Researcher: The target is the Sporulation initiation factor Spo0A C-terminal domain-containing protein from Eubacteriales.

Target sequence: MAKEETKLVLFLKSIGISGRYKGFYYLKEAVFLVLQDEHCLCKVQENIYRPIAERNHVSLSSVARAIRTVCLTASTNETQLRKFFPNYSFHGTLYPKELIELAADYVRYH

Starting nanobody, numbered sequentially along the chain: QLQLQESGPGLVKPSETLSLTCTVSGGSIKEKFFYWGWIRQPPGKGLEWIGHIFYLELADYNPSLENRVTISVDTSKNQFSLKLSSVTAADTAVYYCARYEFGSDYYDHRGQGTLVTVSS

Structure prediction before any mutation:
């Protein structure tokens, strides 16, 4: 497994997102797409969720729901998130776009 | 059918820069979910990973080579390249470009390889 993938897995687990959730695997794919092309964040459903849904042979809505579930889990780990991103303004629940972007930033800069 | 082909000089003088290009055909270097990289095999030795790209400016390199190696991409030509500076006889090897999928532990496509000899 590439060093970037290992770093991402360790980060996600540290904020409570584990392999017990389907959203864990979809979130990893989402971050990888953004690392390859950050403009994917402009249209999350078409540029991120659809390619993941096609690759995994599931509906776009299934991908979206699974990622939202892990965002809720990550939101309960705000203390750990603040350690990684001390200058980021957290306002309770993280949205999928926010989590994907923060995770991509973690892989790029940490 | 996806094909990878290495090109570049087969002979490089010590202290100079080794420069290779990998041309990708039958597929796009911009295809999602893939890494593009370089490996080498010195005579009588095993394969050594050199590095890969996962985005245009984001590359990861073998720590033993990272001070001398650069991998770059030219998306308009569907190519990626290797530059290895300050070469010595120890850099004589067969060089391969390769692709592998996100989440995989193995290359799913590899070029035929090109021998680069470092010699005066």
């Amino acid at each position: 497994m590439a060093k970037e993938e290992t770093k991402l897995v360790l980060f996600l687990k540290s904020i409570g997102i584990s392999g017990r959730y389907k959203g864990f695997y979809y979130l990893k794919e989402a971050v990888f797409l953004v690392l390859q092309d950050e403009h994917c964040l402009c249209k999350v459903q078409e540029n991120i969720y659809r390619p993941i849904a096609e690759r995994n042979h599931v509906s776009l809505s299934s991908v979206a729901r699974a990622i939202r579930t892990v965002c809720l889990t990550a939101s309960t780990n705000e203390t750990q998130l603040r350690k990684f991103f001390p200058n980021y303004s957290f306002h309770g629940t993280l949205y999928p776009k926010e989590l994907i972007e923060l995770a991509a930033d973690y892989v790029r800069y940490h | 059918q996806l094909q990878l082909q290495e090109s570049g000089p087969g002979l490089v003088k010590p202290s100079e820069t080794l420069s290779l290009t990998c041309t990708v055909s039958g597929g796009s270097i911009k295809e999602k979910f893939f890494y593009w990289g370089w490996i080498r095999q010195p005579p009588g030795k095993g394969l050594e990973w050199i590095g890969h790209i996962f985005y245009l400016e984001l590359a990861d390199y073998n720590p033993s080579l990272e001070n001398r190696v650069t991998i770059s991409v030219d998306t308009s030509k569907n190519q990626f390249s290797l530059k290895l500076s300050s070469v010595t006889a120890a850099d004589t090897a067969v060089y391969y470009c390769a692709r592998y999928e996100f989440g995989s532990d193995y290359y799913d496509h590899r070029g035929q390889g090109t021998l680069v000899t470092v010699s005066s």

Modeller: All the structures and binding effects here are computed predictions, and none is measured.

Researcher: Quick sanity check on F33M in the binder's CDR1: gain, loss, or wash?

Modeller: A predicted loss. F33 rests against target E29, L33, P51 and R55, and its backbone hydrogen-bonds to target Q36. The variant has no reliable pose, but flexible methionine may cover that patch less well than a flat ring.

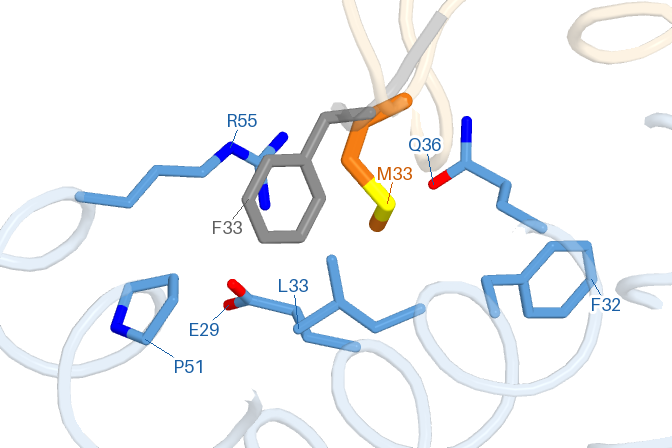
F33M near target E29, L33, P51 and R55, with the old side chain gray, the new one orange and target residues blue. The close-ups each come from a single predicted structure, whose polar contacts are dashed; the text follows the consensus of the predictions, so the two can differ.

Researcher: What is the expected binding outcome of F54S in CDR2?

Modeller: Probably diminished binding. F54 lies against target E4 and L35. Serine's placement is uncertain, though it presumably offers too little nonpolar surface there.

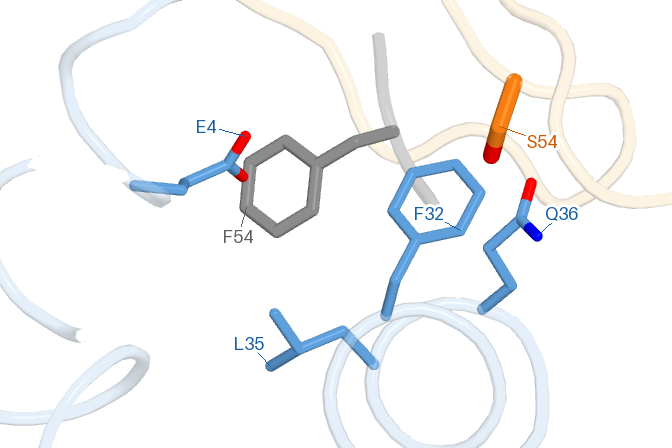
F54S beside target E4, F32, L35 and Q36.

Researcher: Does F54H make this a better binder?

Modeller: No, it is predicted to be worse. Histidine keeps a ring, but its polarity may be a poor match for target L35. The modelled complex is too uncertain to confirm that.

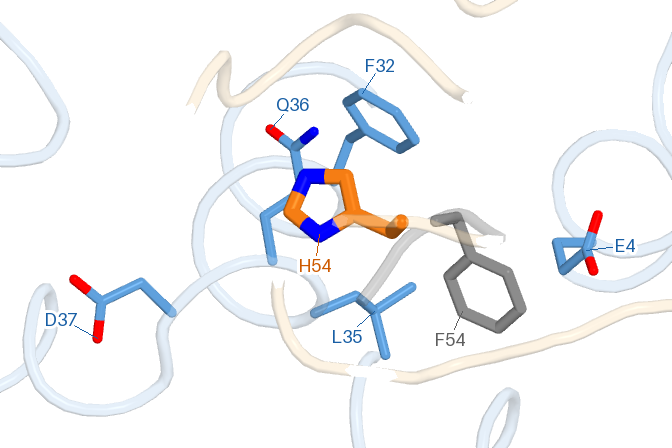
F54H overlaid on the parent's pose, near target E4, F32, L35 and Q36.

Researcher: What are F34Y in CDR1 and G103A in CDR3 likely to do together?

Modeller: Diminish binding, by prediction. F34 and G103 hydrogen-bond through their backbones to target Q36 and E5, respectively. The variant cannot be placed confidently, and either change could be responsible.

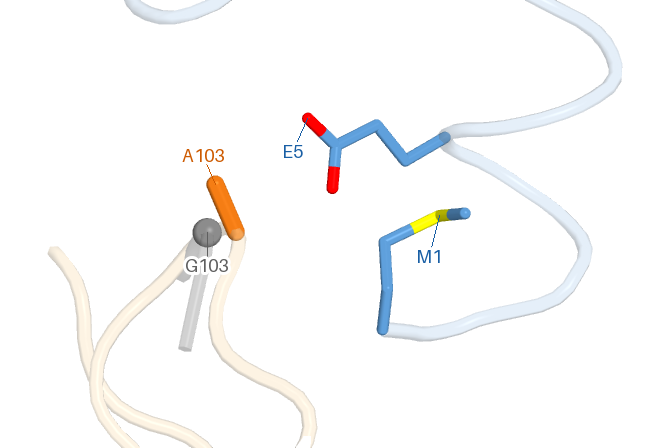
G103A near target M1 and E5.

Researcher: I'm tempted to drop L58V with G103R. Would that mean missing a better binder?

Modeller: No, drop it; predicted binding declines. L58 in CDR2 touches target R108, while G103's backbone bonds to target E5. Arginine might crowd that close approach, but the new contacts are unclear and valine may contribute.

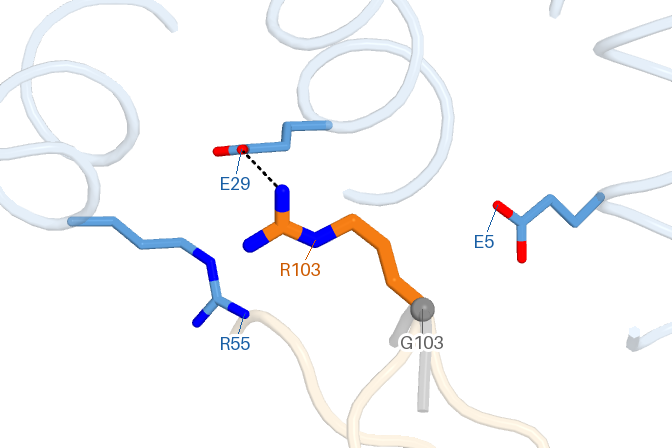
G103R near target E5, E29 and R55.

Researcher: How should Y55S in CDR2 rank against the parent sequence?

Modeller: Far above it in predicted binding, so it becomes the parent sequence. Y55 contacts target L35 and Q36, whereas serine keeps only Q36. Meanwhile, binder F54 gains a backbone hydrogen bond to target Q36, and binder L58 and E101 settle against target L35 and R55, respectively. Removing the bulky ring may let its neighbours seat better.

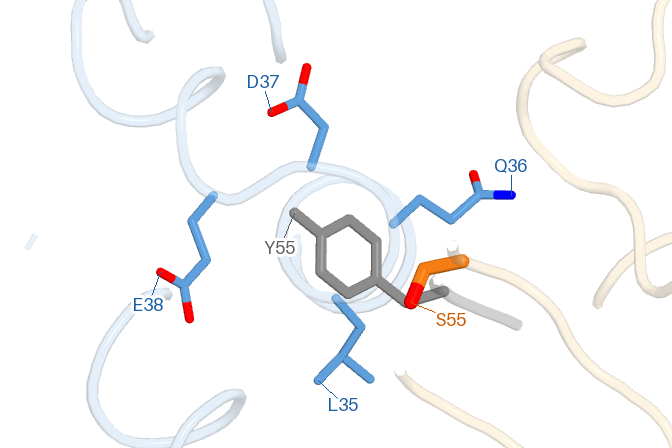
Y55S beside target L35, Q36, D37 and E38.

Researcher: Quick check on F54L: gain, loss, or wash?

Modeller: A large predicted loss. F54 now contacts target E4, F32 and L35, besides its backbone bond to Q36. The variant lacks a dependable pose; leucine may fit poorly with the loop as it stands.

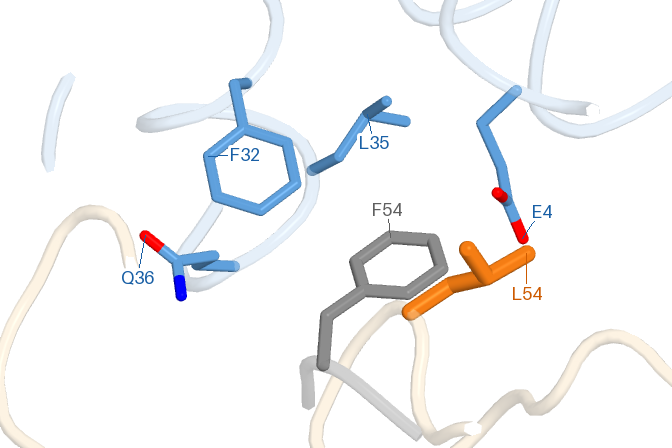
F54L overlaid on the parent's pose, near target E4, F32, L35 and Q36.

Researcher: What is the expected outcome of F34T with F102R?

Modeller: Much weaker predicted binding. F102 in CDR3 lies against target E5, K28, E29 and F32, with a backbone bond to target R55, while F34's backbone bonds to target Q36. Losing F102's aromatic packing is a plausible cause, but threonine's effect is not separated, and neither new residue is reliably placed.

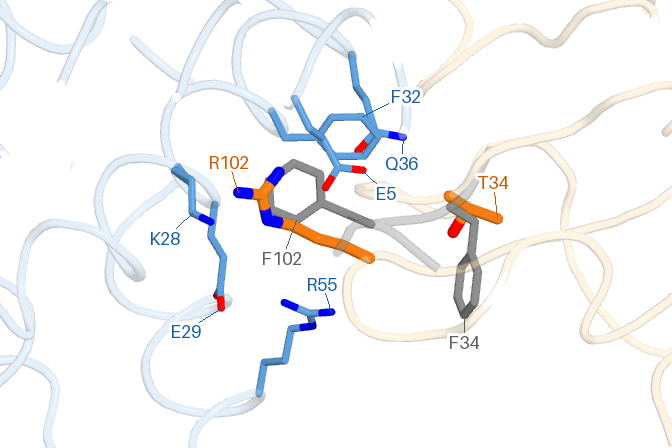
F102R and F34T overlaid on the parent's pose, near target E5, K28, E29, F32 and Q36.

Researcher: Does F34Y with Y100K in CDR3 make a better binder?

Modeller: Yes, in the predictions, and both changes join the parent sequence. Y34 only grazes target F32 and Q36, where F34 has a backbone bond to Q36. K100 brushes target A2, where Y100 has no lasting contact. Binder D60 also stops pressing on the like-charged target E4. These contacts do not clearly explain the gain or assign it to either change.

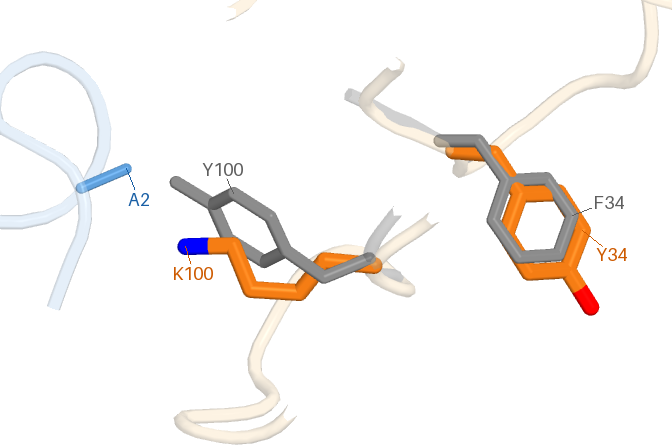
F34Y and Y100K with target A2.

Researcher: What's F54A likely to do to binding?

Modeller: It is expected to diminish it. Alanine keeps target F32 but loses E4, L35 and the backbone bond to Q36. Binder S55 gains a hydrogen bond to target L35's backbone, and binder L58 reaches target E4, apparently too little to replace the ring.

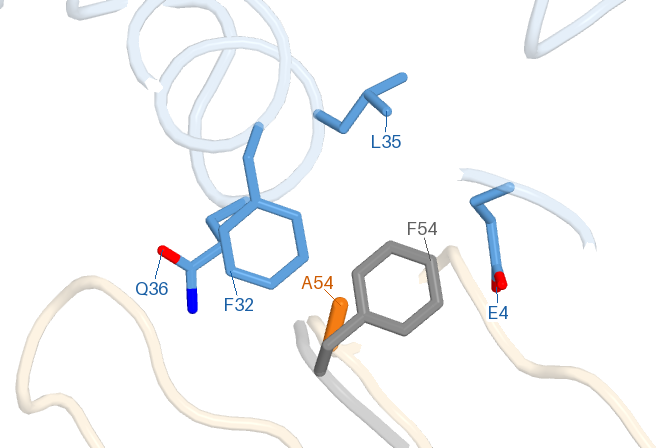
F54A beside target E4, F32, L35 and Q36.

Researcher: Would dropping G103Y mean missing a better binder?

Modeller: No, predicted binding falls steeply. G103's backbone bonds to target E5, and no trustworthy pose emerges with tyrosine. This change stands alone and agrees with the alanine and arginine variants, suggesting little tolerance for a side chain here.

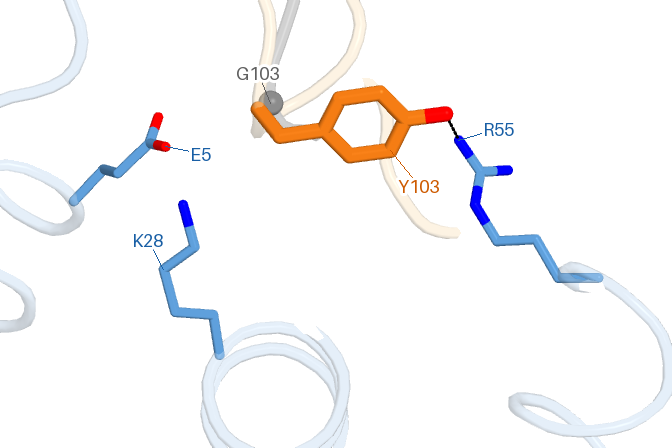
G103Y near target E5, K28 and R55.

Researcher: How should D60Y in CDR2 with F102H rank against the parent sequence?

Modeller: Far below it, as modelled. D60 touches target K3 and sits near the like-charged E4, while F102 covers target E5, K28, E29 and F32. The new contacts are unresolved. Either losing the acid beside the lysine or making the CDR3 ring more polar could hurt.

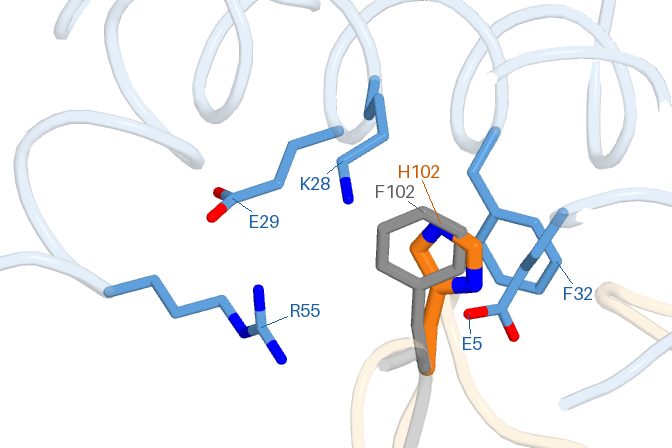
F102H overlaid on the parent's pose, near target E5, K28, E29 and F32.

Researcher: D60Y with K100R: gain, loss, or wash?

Modeller: A large predicted loss. Y60 contacts target E4 instead of K3. R100 forms a salt bridge with target E5, replacing lysine's faint touch on A2, and binder F54 adds packing against target Q36. Those additions look favorable, so the contacts do not readily explain the loss, though leaving target K3 may matter.

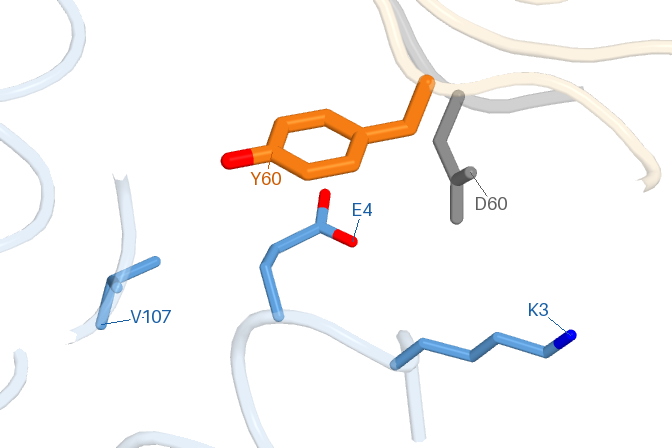
D60Y near target K3, E4 and V107.

Researcher: What is the expected outcome of F54A with D60Y?

Modeller: Greatly diminished binding is predicted, with no clear pose. The changes remove the ring against target E4, F32 and L35 and the acid beside target K3. F54A alone costs less on this same parent sequence, which suggests D60Y adds harm.

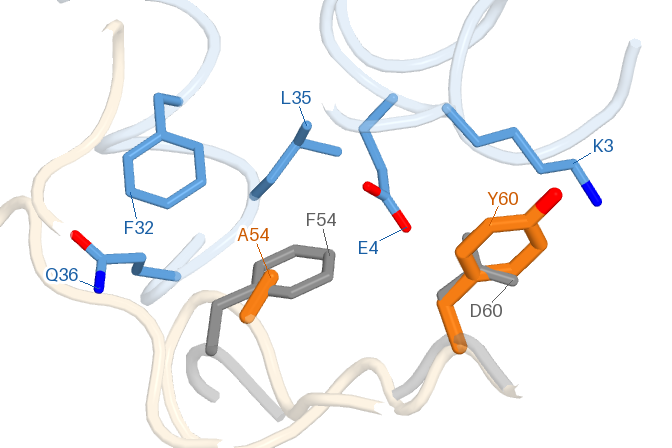
F54A and D60Y overlaid on the parent's pose, near target K3, E4, F32 and L35.

Researcher: Does Y35W in CDR1 make a better binder?

Modeller: No, a far worse one by prediction. Tryptophan keeps tyrosine's contacts with target A2 and F32 but loses both the packing and the hydrogen bond with E5. The backbone bonds from binder F54 to target Q36 and binder G103 to target E5 also go, and binder D60 presses on target E4 again. A larger ring without the hydroxyl seems to unsettle the surrounding network.

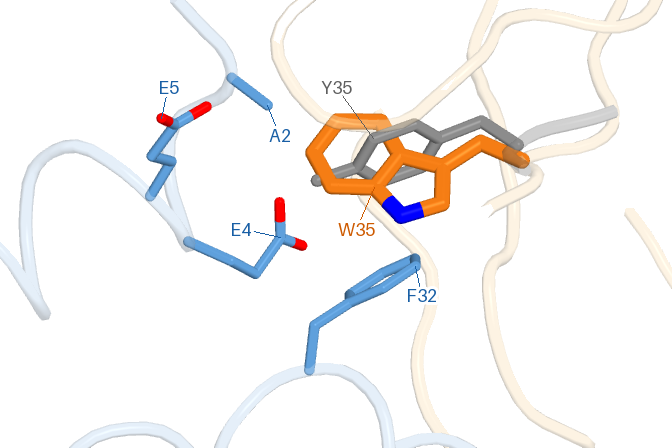
Y35W beside target A2, E4, E5 and F32.

Researcher: What are F54L and L56G, both in CDR2, likely to do?

Modeller: Enhance predicted binding, so both enter the parent sequence. L54 contacts target F32, L35 and Q36, giving up phenylalanine's E4 contact and backbone bond to Q36. L56 has no stable contact, but G56 bonds backbone to backbone with target Q36. Binder E31 also gains a backbone bond to that glutamine while binder S55 loses its packing there, and binder H52 now rests against target E4.

F54L alone is a large predicted loss on an earlier parent sequence, so glycine may let the loop bend to accommodate leucine. However, L56G is never isolated, and F34Y and Y100K are now present too.

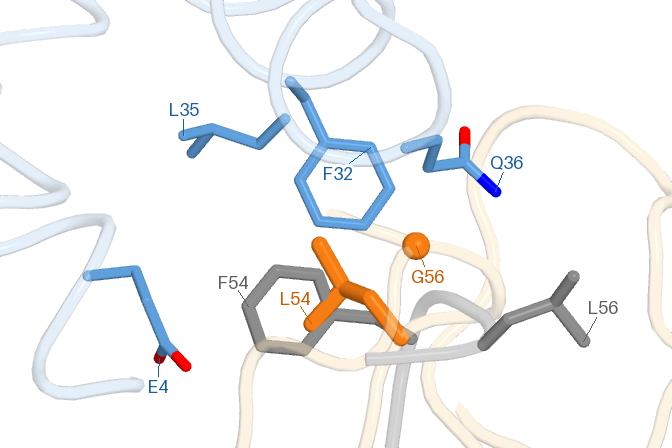
F54L and L56G beside target E4, F32, L35 and Q36.

Researcher: I'm tempted to drop Y35R with S55R. Would I miss a better binder?

Modeller: No, predicted binding declines sharply. Y35 contacts target A2, E5 and F32 and hydrogen-bonds to E5, while S55 only skims target Q36. Neither arginine is placed with confidence. Losing the tyrosine and restoring bulk at binder position 55 could both contribute.

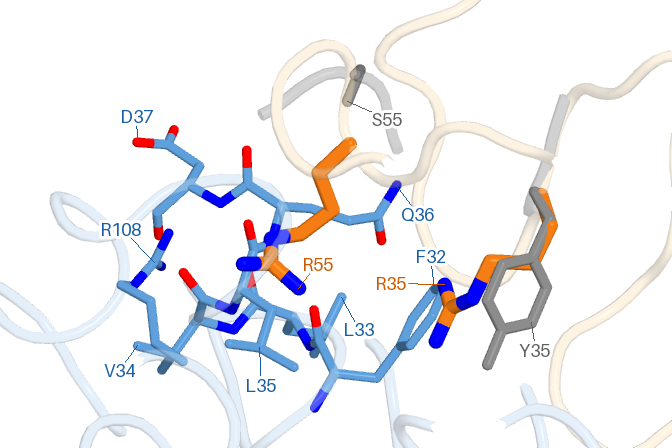
Y35R and S55R overlaid on the parent's pose, near target F32, L35, Q36 and D37.

Researcher: Which variant ranks best overall?

Modeller: The one carrying F34Y, F54L, Y55S, L56G and Y100K. Its predicted binding is far better than the start's, and its interface is confidently modelled.

Final sequence: QLQLQESGPGLVKPSETLSLTCTVSGGSIKEKFYYWGWIRQPPGKGLEWIGHILSGELADYNPSLENRVTISVDTSKNQFSLKLSSVTAADTAVYYCARKEFGSDYYDHRGQGTLVTVSS

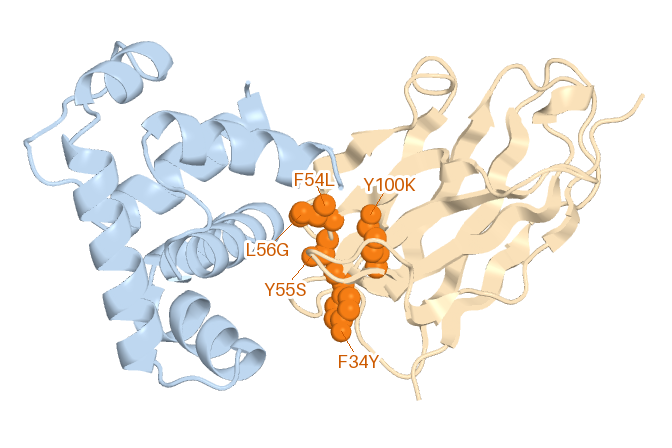
The whole final complex, with the target pale blue, the binder pale orange and side chains that differ from the start as orange spheres.

Researcher: What does this target want from a binder?

Modeller: The predictions favor aromatic rings against its mostly helical site: binder F33 on target E29, L33, P51 and R55, and binder F102 on target E5, K28, E29 and F32, although F102 is only changed in pairs. Target E5 is best served by tyrosine at binder position 35 and glycine at 103, both hydrogen-bonded to it.

In CDR2, they favor a sizeable hydrophobic residue at 54 against target F32 and L35, either phenylalanine or, alongside G56, leucine. A small serine at 55 is strongly preferred to tyrosine. Target Q36 takes backbone hydrogen bonds from binder E31, F33 and G56, while binder D60 and E101 form salt bridges with target K3 and R55, respectively.

The predictions argue against methionine at binder position 33, small or polar residues at 54, bulk at 55, tyrosine at 60, and replacing Y35, F102 or G103.